# Side-chain replacements in a minibinder against an AP2 domain-containing protein

The target is an AP2 domain-containing protein from Eubacteriales.

Target sequence: MQKKNRESVHDRLHIVDGICVEWLKYRKKRSDSSSGFRGVYKTKRGKYRVTIGFKKMRYQLGTYDTFEEAIDARMKAEVVLHDRFLNAYEKWQEKEKQDPQWAKENPLFFNVHYENGQFDIETNM

Starting binder sequence: MPQVILYFSNEDLVDFLDELHDEGKITVDEGVRYASLFSEYRENNPEIGPDPKEPLLEFIKQQ

Structure prediction before any mutation:
């Protein structure tokens, strides 16, 4: 086998259903209260705008009066997207480990719909 | 302001970095590093639009 097939950035980063799994795991380890927060930025009016990028879309999560409200909004979106995906992926991996043929017939999918400020996730896990 | 904007995914970013690697401009190790750093960078730089290739190339020059 097969150890020398790590010759691309794609293979090193563990892309699953268009998502970089290594990236999501790194994010979870670092979500402390240092100085700034990813996806939260101050507007010219002194308010806080919140976004989250996932797959091929950047979602506008709102504009908030305080940094704490903005972080709360970002963290809730991360739960719905990042944490939910990692949970689905881990469940899928466990089933793959027990039944590789099932995994070949049932690739993981994780589809995002966003309407009226609400995420709706469609997944086979 | 639109609720949802087209976004060059992390997978698209990685594919572009692999193109640079195939051209001999970066190593795989550099590509992995740049993918991680730039993905974080652009989350707080909303002016980077749906095609981030030029901002990414400029970002790489500064590393």
């Amino acid at each position: 086998m097969q150890k020398k097939n790590r010759e691309s950035v794609h293979d090193r980063l563990h892309i699953v259903d268009g998502i970089c799994v290594e990236w999501l795991k790194y994010r979870k380890k670092r979500s402390d209260s240092s100085s700034g927060f990813r996806g939260v930025y101050k507007t010219k009016r002194g308010k806080y705008r919140v976004t989250i990028g996932f797959k091929k879309m950047r979602y506008q999560l709102g504009t908030y009066d305080t940094f704490e409200e903005a972080i709360d909004a970002r963290m809730k979106a991360e739960v719905v997207l990042h944490d939910r995906f990692l949970n689905a992926y881990e469940k899928w991996q466990e089933k793959e480990k027990q039944d590789p043929q099932w995994a070949k017939e049932n690739p993981l999918f994780f589809n995002v719909h966003y309407e009226n400020g609400q995420f709706d996730i469609e997944t086979n896990m | 302001m639109p609720q949802v904007i087209l976004y060059f995914s992390n997978e698209d970013l990685v594919d572009f970095l692999d193109e640079l690697h195939d051209e001999g401009k970066i190593t795989v190790d550099e590509g992995v590093r740049y993918a991680s750093l730039f993905s974080e960078y652009r989350e707080n730089n909303p002016e980077i639009g749906p095609d981030p290739k030029e901002p990414l190339l400029e970002f790489i020059k500064q590393q």

All structures and binding outcomes described here come from computation, not from experiment.

## 1. Q3W

The replacement Q3W, in the binder's N-terminal loop, leaves predicted binding about the same. Gln3 makes a backbone hydrogen bond with target Gln60, whereas Trp3 rests against target Tyr114. The aromatic contact may simply offset the lost bond. The starting design remains the template, the best design so far, on which each variant is built.

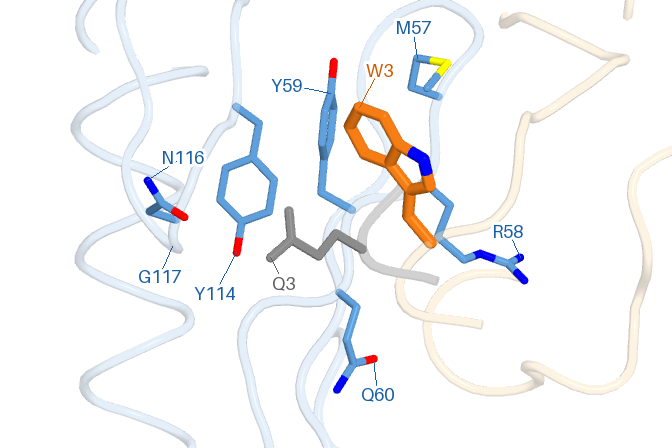
Q3W, with the old side chain in gray, the new one in orange, and target residues including Gln60 and Tyr114 in blue. Here and below, any dashes link polar atoms that lie close in one sampled model; the discussion ignores those that don't recur across predictions.

## 2. I5S

I5S, in the binder's strand, is predicted to boost binding. Both residues make the same backbone hydrogen bond with target Arg58, but binder Leu6 now meets target Met57, and binder Ala35 meets target Trp23. A smaller, polar side chain may let the binder settle more closely. This variant becomes the template.

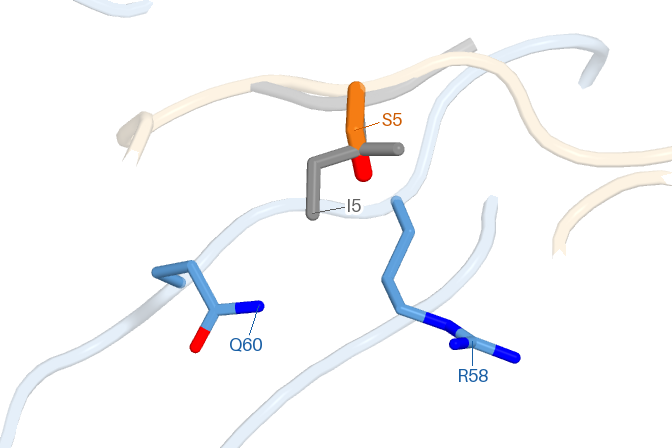
I5S beside target Arg58 and Gln60.

## 3. V14K

Predicted binding is much weaker with V14K, in the first helix. Val14 sits against target Val9, His10, Leu13 and Trp23. Lys14 hydrogen-bonds to His10 and reaches target Ile15 but leaves Trp23, and binder Asp12 loses its salt bridge to target Lys56. Placing a charge in this largely nonpolar patch probably costs more than the hydrogen bond returns.

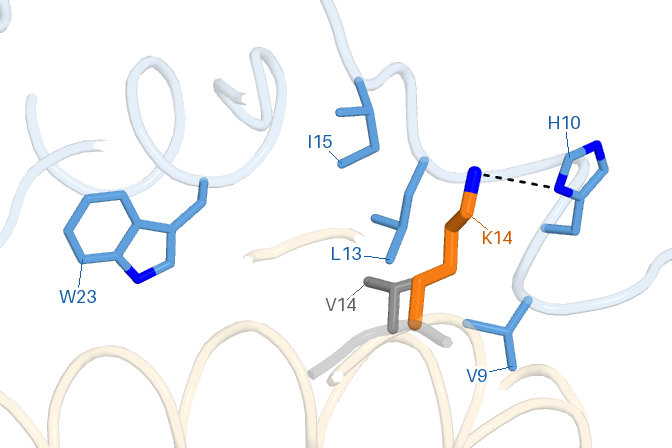
V14K among target Val9, His10, Leu13, Ile15 and Trp23.

## 4. L13R/A35L/E43D

Together, L13R/A35L/E43D are predicted to diminish binding greatly. In the template's helices, Leu13 has no stable partner, Ala35 touches target Trp23, and Glu43 engages target Arg38, Gly39 and Arg74. The variant cannot be placed reliably on the target. The shorter aspartate might fall short of Arg74, but no single replacement can be blamed.

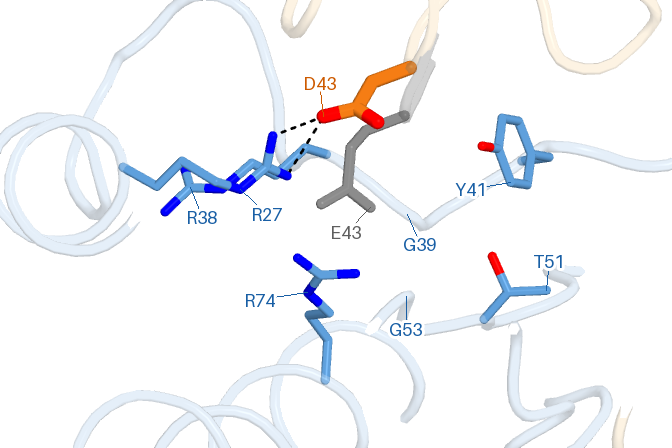
E43D with target residues including Arg38, Gly39 and Arg74.

## 5. V28K

V28K, in the second helix, makes little difference to predicted binding. Lys28 keeps valine's contacts with target Glu7, Ser8 and Arg12 and adds a salt bridge to Glu7. It also brings a positive charge close to Arg12, so attraction and repulsion may cancel. The template retains Val28.

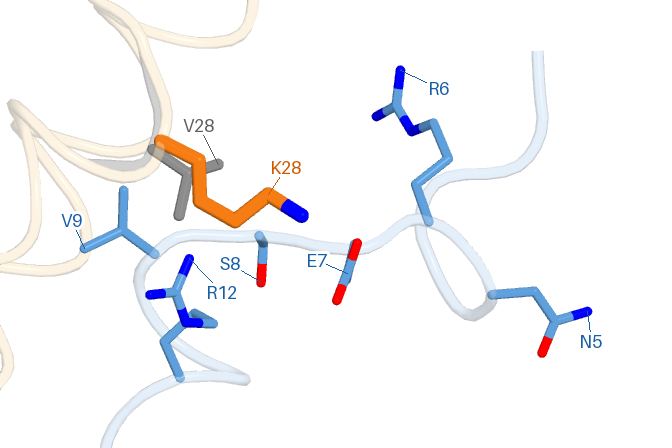
V28K near target Glu7, Ser8 and Arg12.

## 6. S9E/E11V/D18Y

The variant S9E/E11V/D18Y has far weaker predicted binding. In the template, loop residue Ser9 lies against target Lys55 and Lys56, and Glu11 of the first helix against target Ile15 and Gly18. Further along that helix, Asp18 hydrogen-bonds to the backbone of target Val9 and His10, a role that bulky tyrosine seems unlikely to fill. No dependable model of the complex emerges, so the cause remains open.

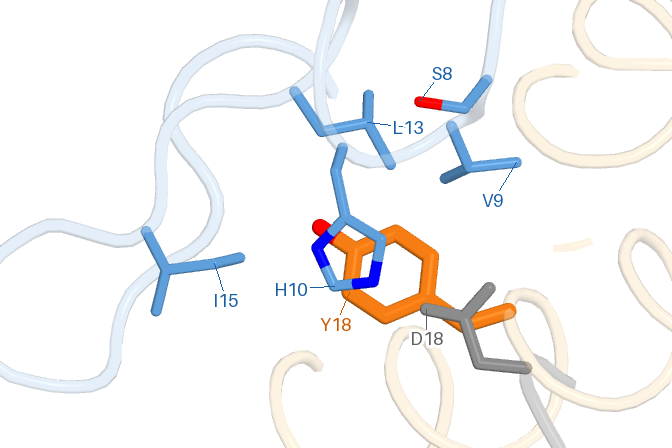
D18Y beside target Ser8, Val9 and His10.

## 7. S5R/L6Q/D12P

S5R/L6Q/D12P is predicted to diminish binding sharply. In the strand, Arg5 loses the backbone hydrogen bond to target Arg58, and Gln6 only grazes target Met57, against which leucine rests. In the first helix, Pro12 gives up the salt bridge to target Lys56. The combination appears to loosen the hold on this whole target segment, although the individual effects cannot be separated.

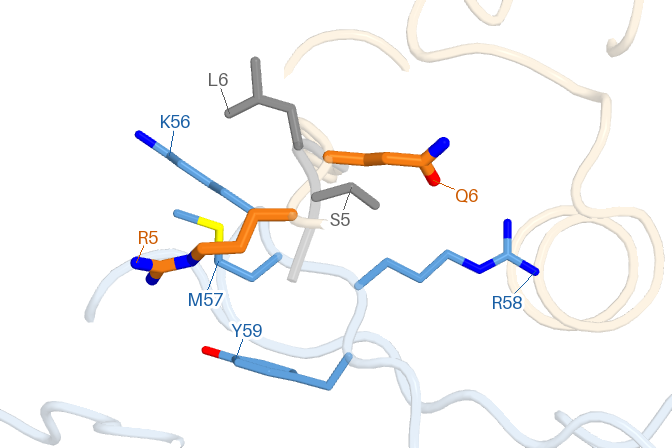
S5R/L6Q alongside target Lys56, Met57, Arg58 and Tyr59.

## 8. D29H

With D29H, in the second helix, predicted binding is essentially unchanged. Asp29 forms a salt bridge with target Arg12, which His29 hardly reaches. That bridge may contribute little, or shifts elsewhere may compensate, including a new hydrogen bond from binder Asn10 to the backbone of target Gly18. The template keeps Asp29.

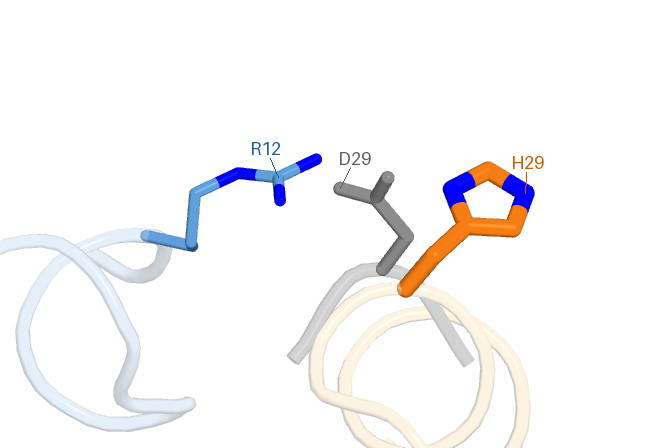
D29H next to target Arg12.

## 9. E43Q

E43Q, near the end of the second helix, is predicted to diminish binding. Glu43 lies against target Arg38, shares a backbone hydrogen bond with target Gly39 and forms a salt bridge with target Arg74. Gln43 makes only a hydrogen bond to Arg74. Because the side chains are similar in size, the negative charge is probably what suits this arginine-rich site.

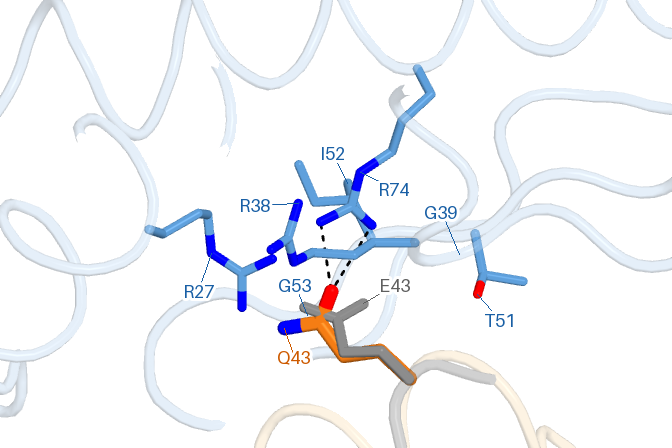
E43Q among target Arg27, Arg38, Gly39 and Arg74.

## 10. V14H/V28Y/E40Y

Predicted binding is far weaker for V14H/V28Y/E40Y, which alters both helices. The replacements put a polar ring where Val14 meets the nonpolar patch, enlarge Val28 beside target Glu7 and Arg12, and remove the charge that pairs Glu40 with target Arg38. The variant's position on the target is uncertain. Harm at position 14 would agree with V14K, but it is not isolated here.

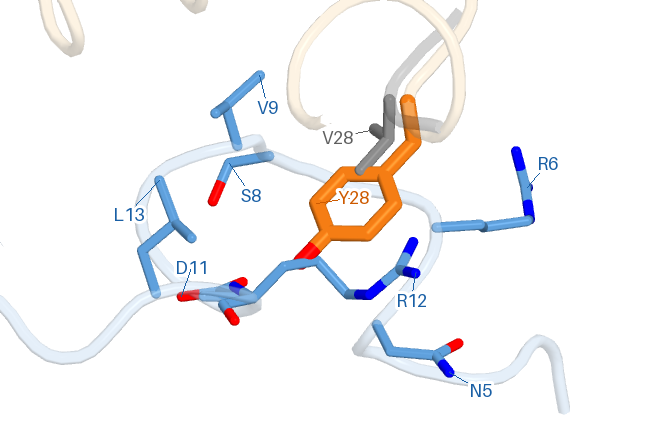
V28Y, with the variant laid onto the earlier design's pose, near target Ser8, Val9 and Arg12.

## 11. E43S

The single replacement E43S gives weaker predicted binding. Ser43 still touches target Arg38 but lacks glutamate's links to target Gly39 and Arg74, and nearby binder Glu40 loses its salt bridge to Arg38. As with glutamine, a neutral residue seems a poor substitute for a carboxylate at this position.

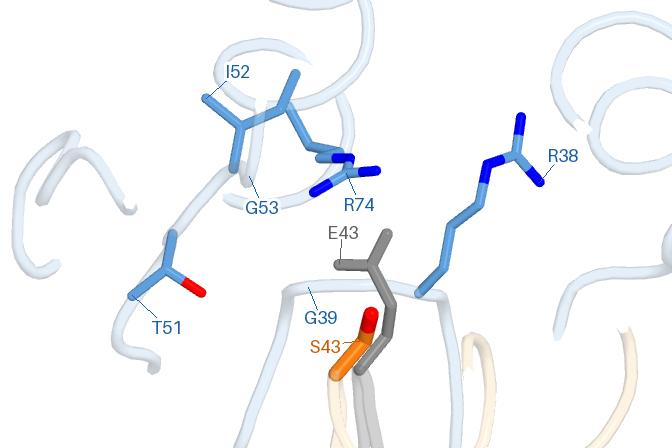
E43S beside target Arg38, Gly39 and Arg74.

## 12. S5D

S5D has no appreciable effect on predicted binding. Asp5 preserves the strand's backbone hydrogen bond with target Arg58 and adds both packing and a salt bridge to that residue. An ion pair can repay little more than the cost of shedding water, which may explain the absence of a gain. Ser5 stays in the template.

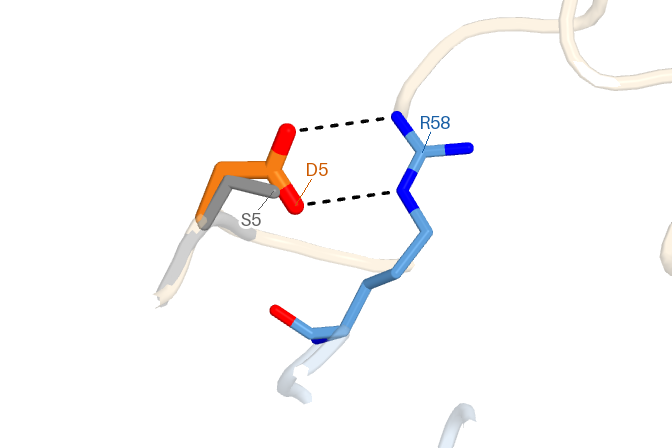
S5D next to target Arg58.

## 13. P2D/E11P/A35D

Predicted binding holds roughly level with P2D/E11P/A35D. Loop position 2 remains only marginally in contact with target Gln60. Pro11 keeps the contacts with target Ile15 and Gly18, plausibly because the first turn of a helix accommodates proline. In the second helix, Asp35 touches target Leu13, whereas Ala35 touches target Trp23. The combination is tolerated but not carried forward.

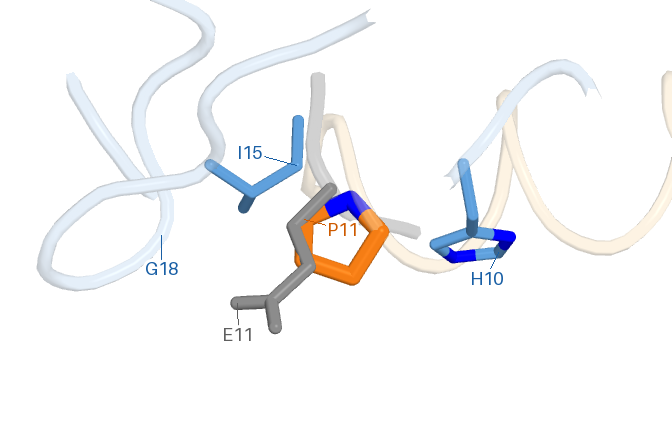
E11P near target His10, Ile15 and Gly18.

## 14. L13F

L13F, in the first helix, is predicted to diminish binding. Binder Leu13 has no lasting contact with the target, while Phe13 reaches target Trp23. However, binder Glu40 no longer packs against target Arg38, and the backbone of binder Ile48 loses its hydrogen bond to target Arg58. The ring may gain its contact by displacing other parts of the interface.

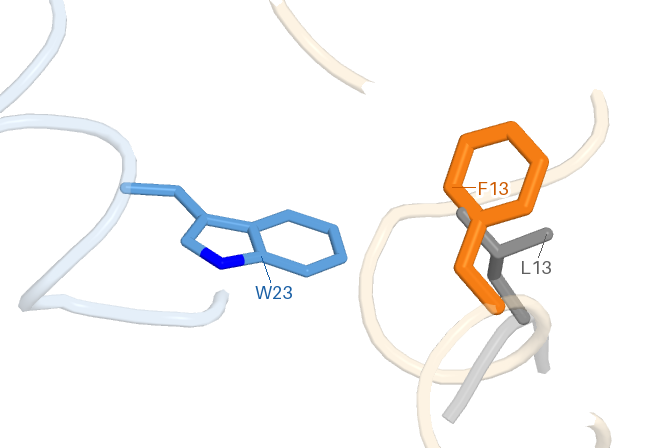
L13F beside target Trp23.

## 15. S5F/G31L/P46W

With S5F/G31L/P46W, predicted binding is much weaker. Each larger residue gains contact: Phe5 in the strand with target Gln60, Leu31 in the second helix with target Val9, and Trp46 in the following loop with target Arg58. Meanwhile, binder Leu6, Ser9 and Asp12 lose their respective interactions with target Met57, Lys55 and Lys56. The combined bulk may push the binder away from that segment.

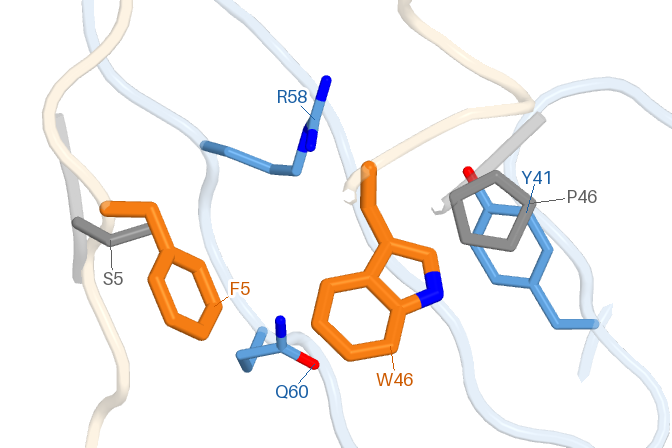
S5F/P46W with target Tyr41, Arg58 and Gln60.

## 16. H21I

H21I, late in the first helix, is predicted to boost binding greatly. His21 only skims target Arg6 and Glu7, whereas the backbone of Ile21 hydrogen-bonds to Arg6. Elsewhere, binder Ser9 and Asn44 gain hydrogen bonds to the backbones of target Lys55 and Phe37, respectively. This suggests a better overall seating, although no contact of the isoleucine side chain explains so large a gain. The template now carries I5S/H21I.

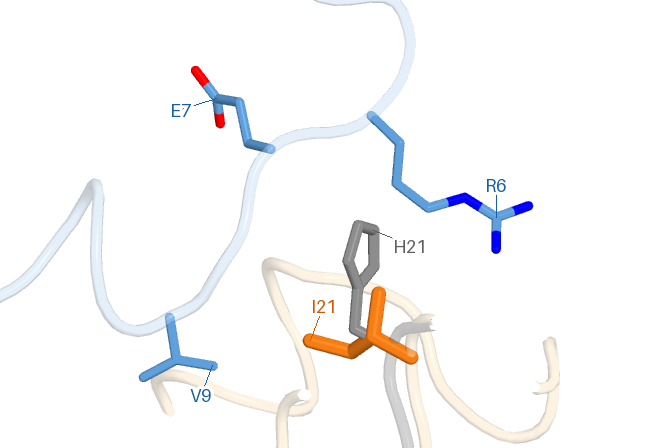
H21I near target Arg6, Glu7 and Val9.

## 17. L6P/A35F/S36F

Predicted binding is stronger with L6P/A35F/S36F. In the second helix, Ala35 and Ser36 touch only target Trp23. Both phenylalanines keep that contact and add target Leu13, with Phe35 also reaching target Cys20 and Phe36 reaching target Glu22 and Tyr26. In the strand, Pro6 largely gives up the contact with target Met57. Fuller coverage of the hydrophobic surface around Trp23 is a plausible explanation, but the gain belongs to the combination. All three replacements enter the template.

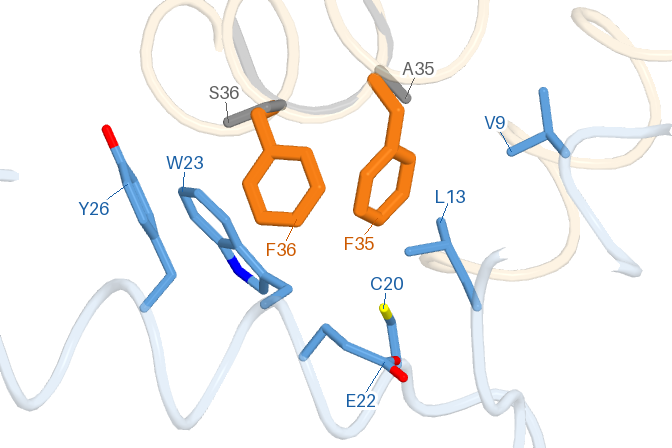
A35F/S36F with target Leu13, Cys20, Glu22, Trp23 and Tyr26.

## 18. F36V

F36V is predicted to diminish binding severely. Val36 still meets target Trp23 and Tyr26 but no longer reaches target Leu13 or Glu22, and distant binder Ser9 loses its hold on target Lys55. Hydrophobic character alone appears insufficient at position 36, where this template probably depends on the reach of the aromatic ring. Phe36 is retained.

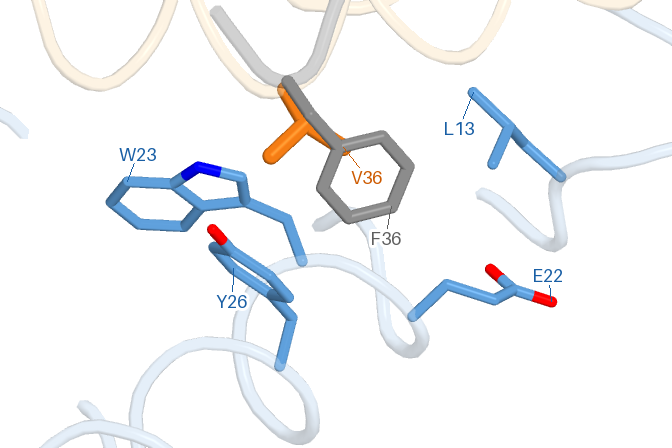
F36V among target Leu13, Glu22, Trp23 and Tyr26.

## 19. S5P

Predicted binding becomes far weaker with S5P. Ser5 pairs through its backbone with target Arg58, whereas Pro5 has no persistent partner. Binder Gln3 also loses its backbone bond to target Gln60, and binder Met1 leaves target Arg49 and Gln60. Proline lacks an amide hydrogen and restricts the backbone, so it probably disrupts the pairing of the binder and target strands. The template is unchanged.

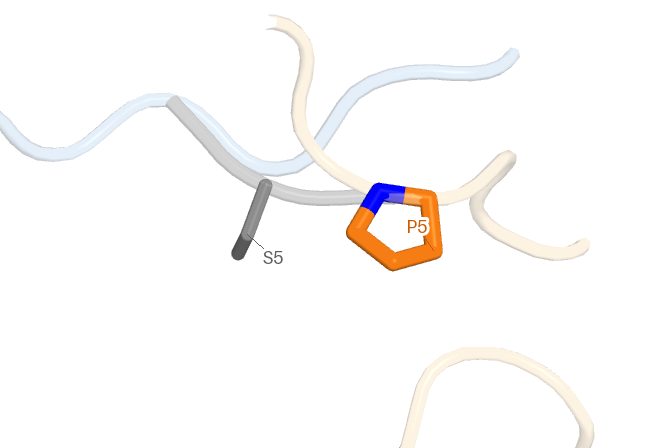
S5P, with the old binder laid onto the new pose and no target residue close enough to be drawn.

## The best design and the target's preferences

The best design overall is variant 17, which carries I5S/L6P/H21I/A35F/S36F. Its interface is modelled with confidence, and its predicted binding is far stronger than that of the starting design.

Final binder sequence: MPQVSPYFSNEDLVDFLDELIDEGKITVDEGVRYFFLFSEYRENNPEIGPDPKEPLLEFIKQQ

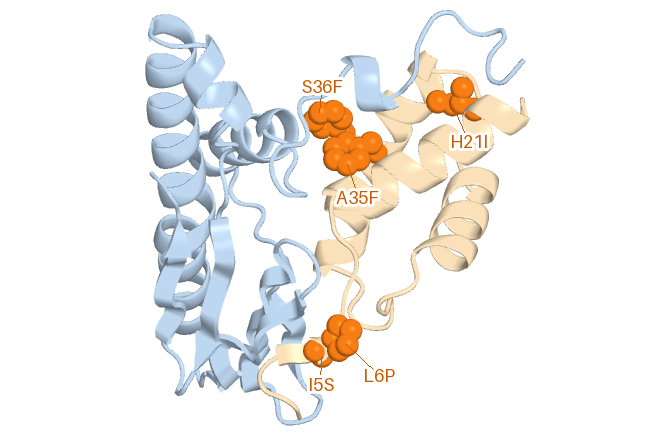
The final complex, with the target in pale blue, the binder in pale orange and the side chains that differ from the start as orange spheres.

The predictions favor a binder whose residues 3 to 9 pair through the backbone with target Lys55 to Gln60, with binder Val4 and Tyr7 adding packing. Position 5 does best with a small polar residue, serine or aspartate. In the first helix, the favored design has nonpolar Val14 against target Val9 and His10, Asp18 bonded to their backbone, and isoleucine rather than histidine at 21. In the second, it has Phe35 and Phe36 over target Leu13 and Trp23, with the direct evidence resting on Phe36, and negatively charged Glu43 facing target Arg74.

The predictions disfavor proline at binder position 5, lysine at 14, phenylalanine at 13, valine at 36 and neutral residues at 43, as well as simultaneous bulk at 5, 31 and 46. Positions 3, 28 and 29 tolerate the single replacements tried, and extra salt bridges from 5 or 28 bring no clear benefit. Added contacts are favored only when the strand pairing, the hydrophobic coverage and the charge at 43 are preserved.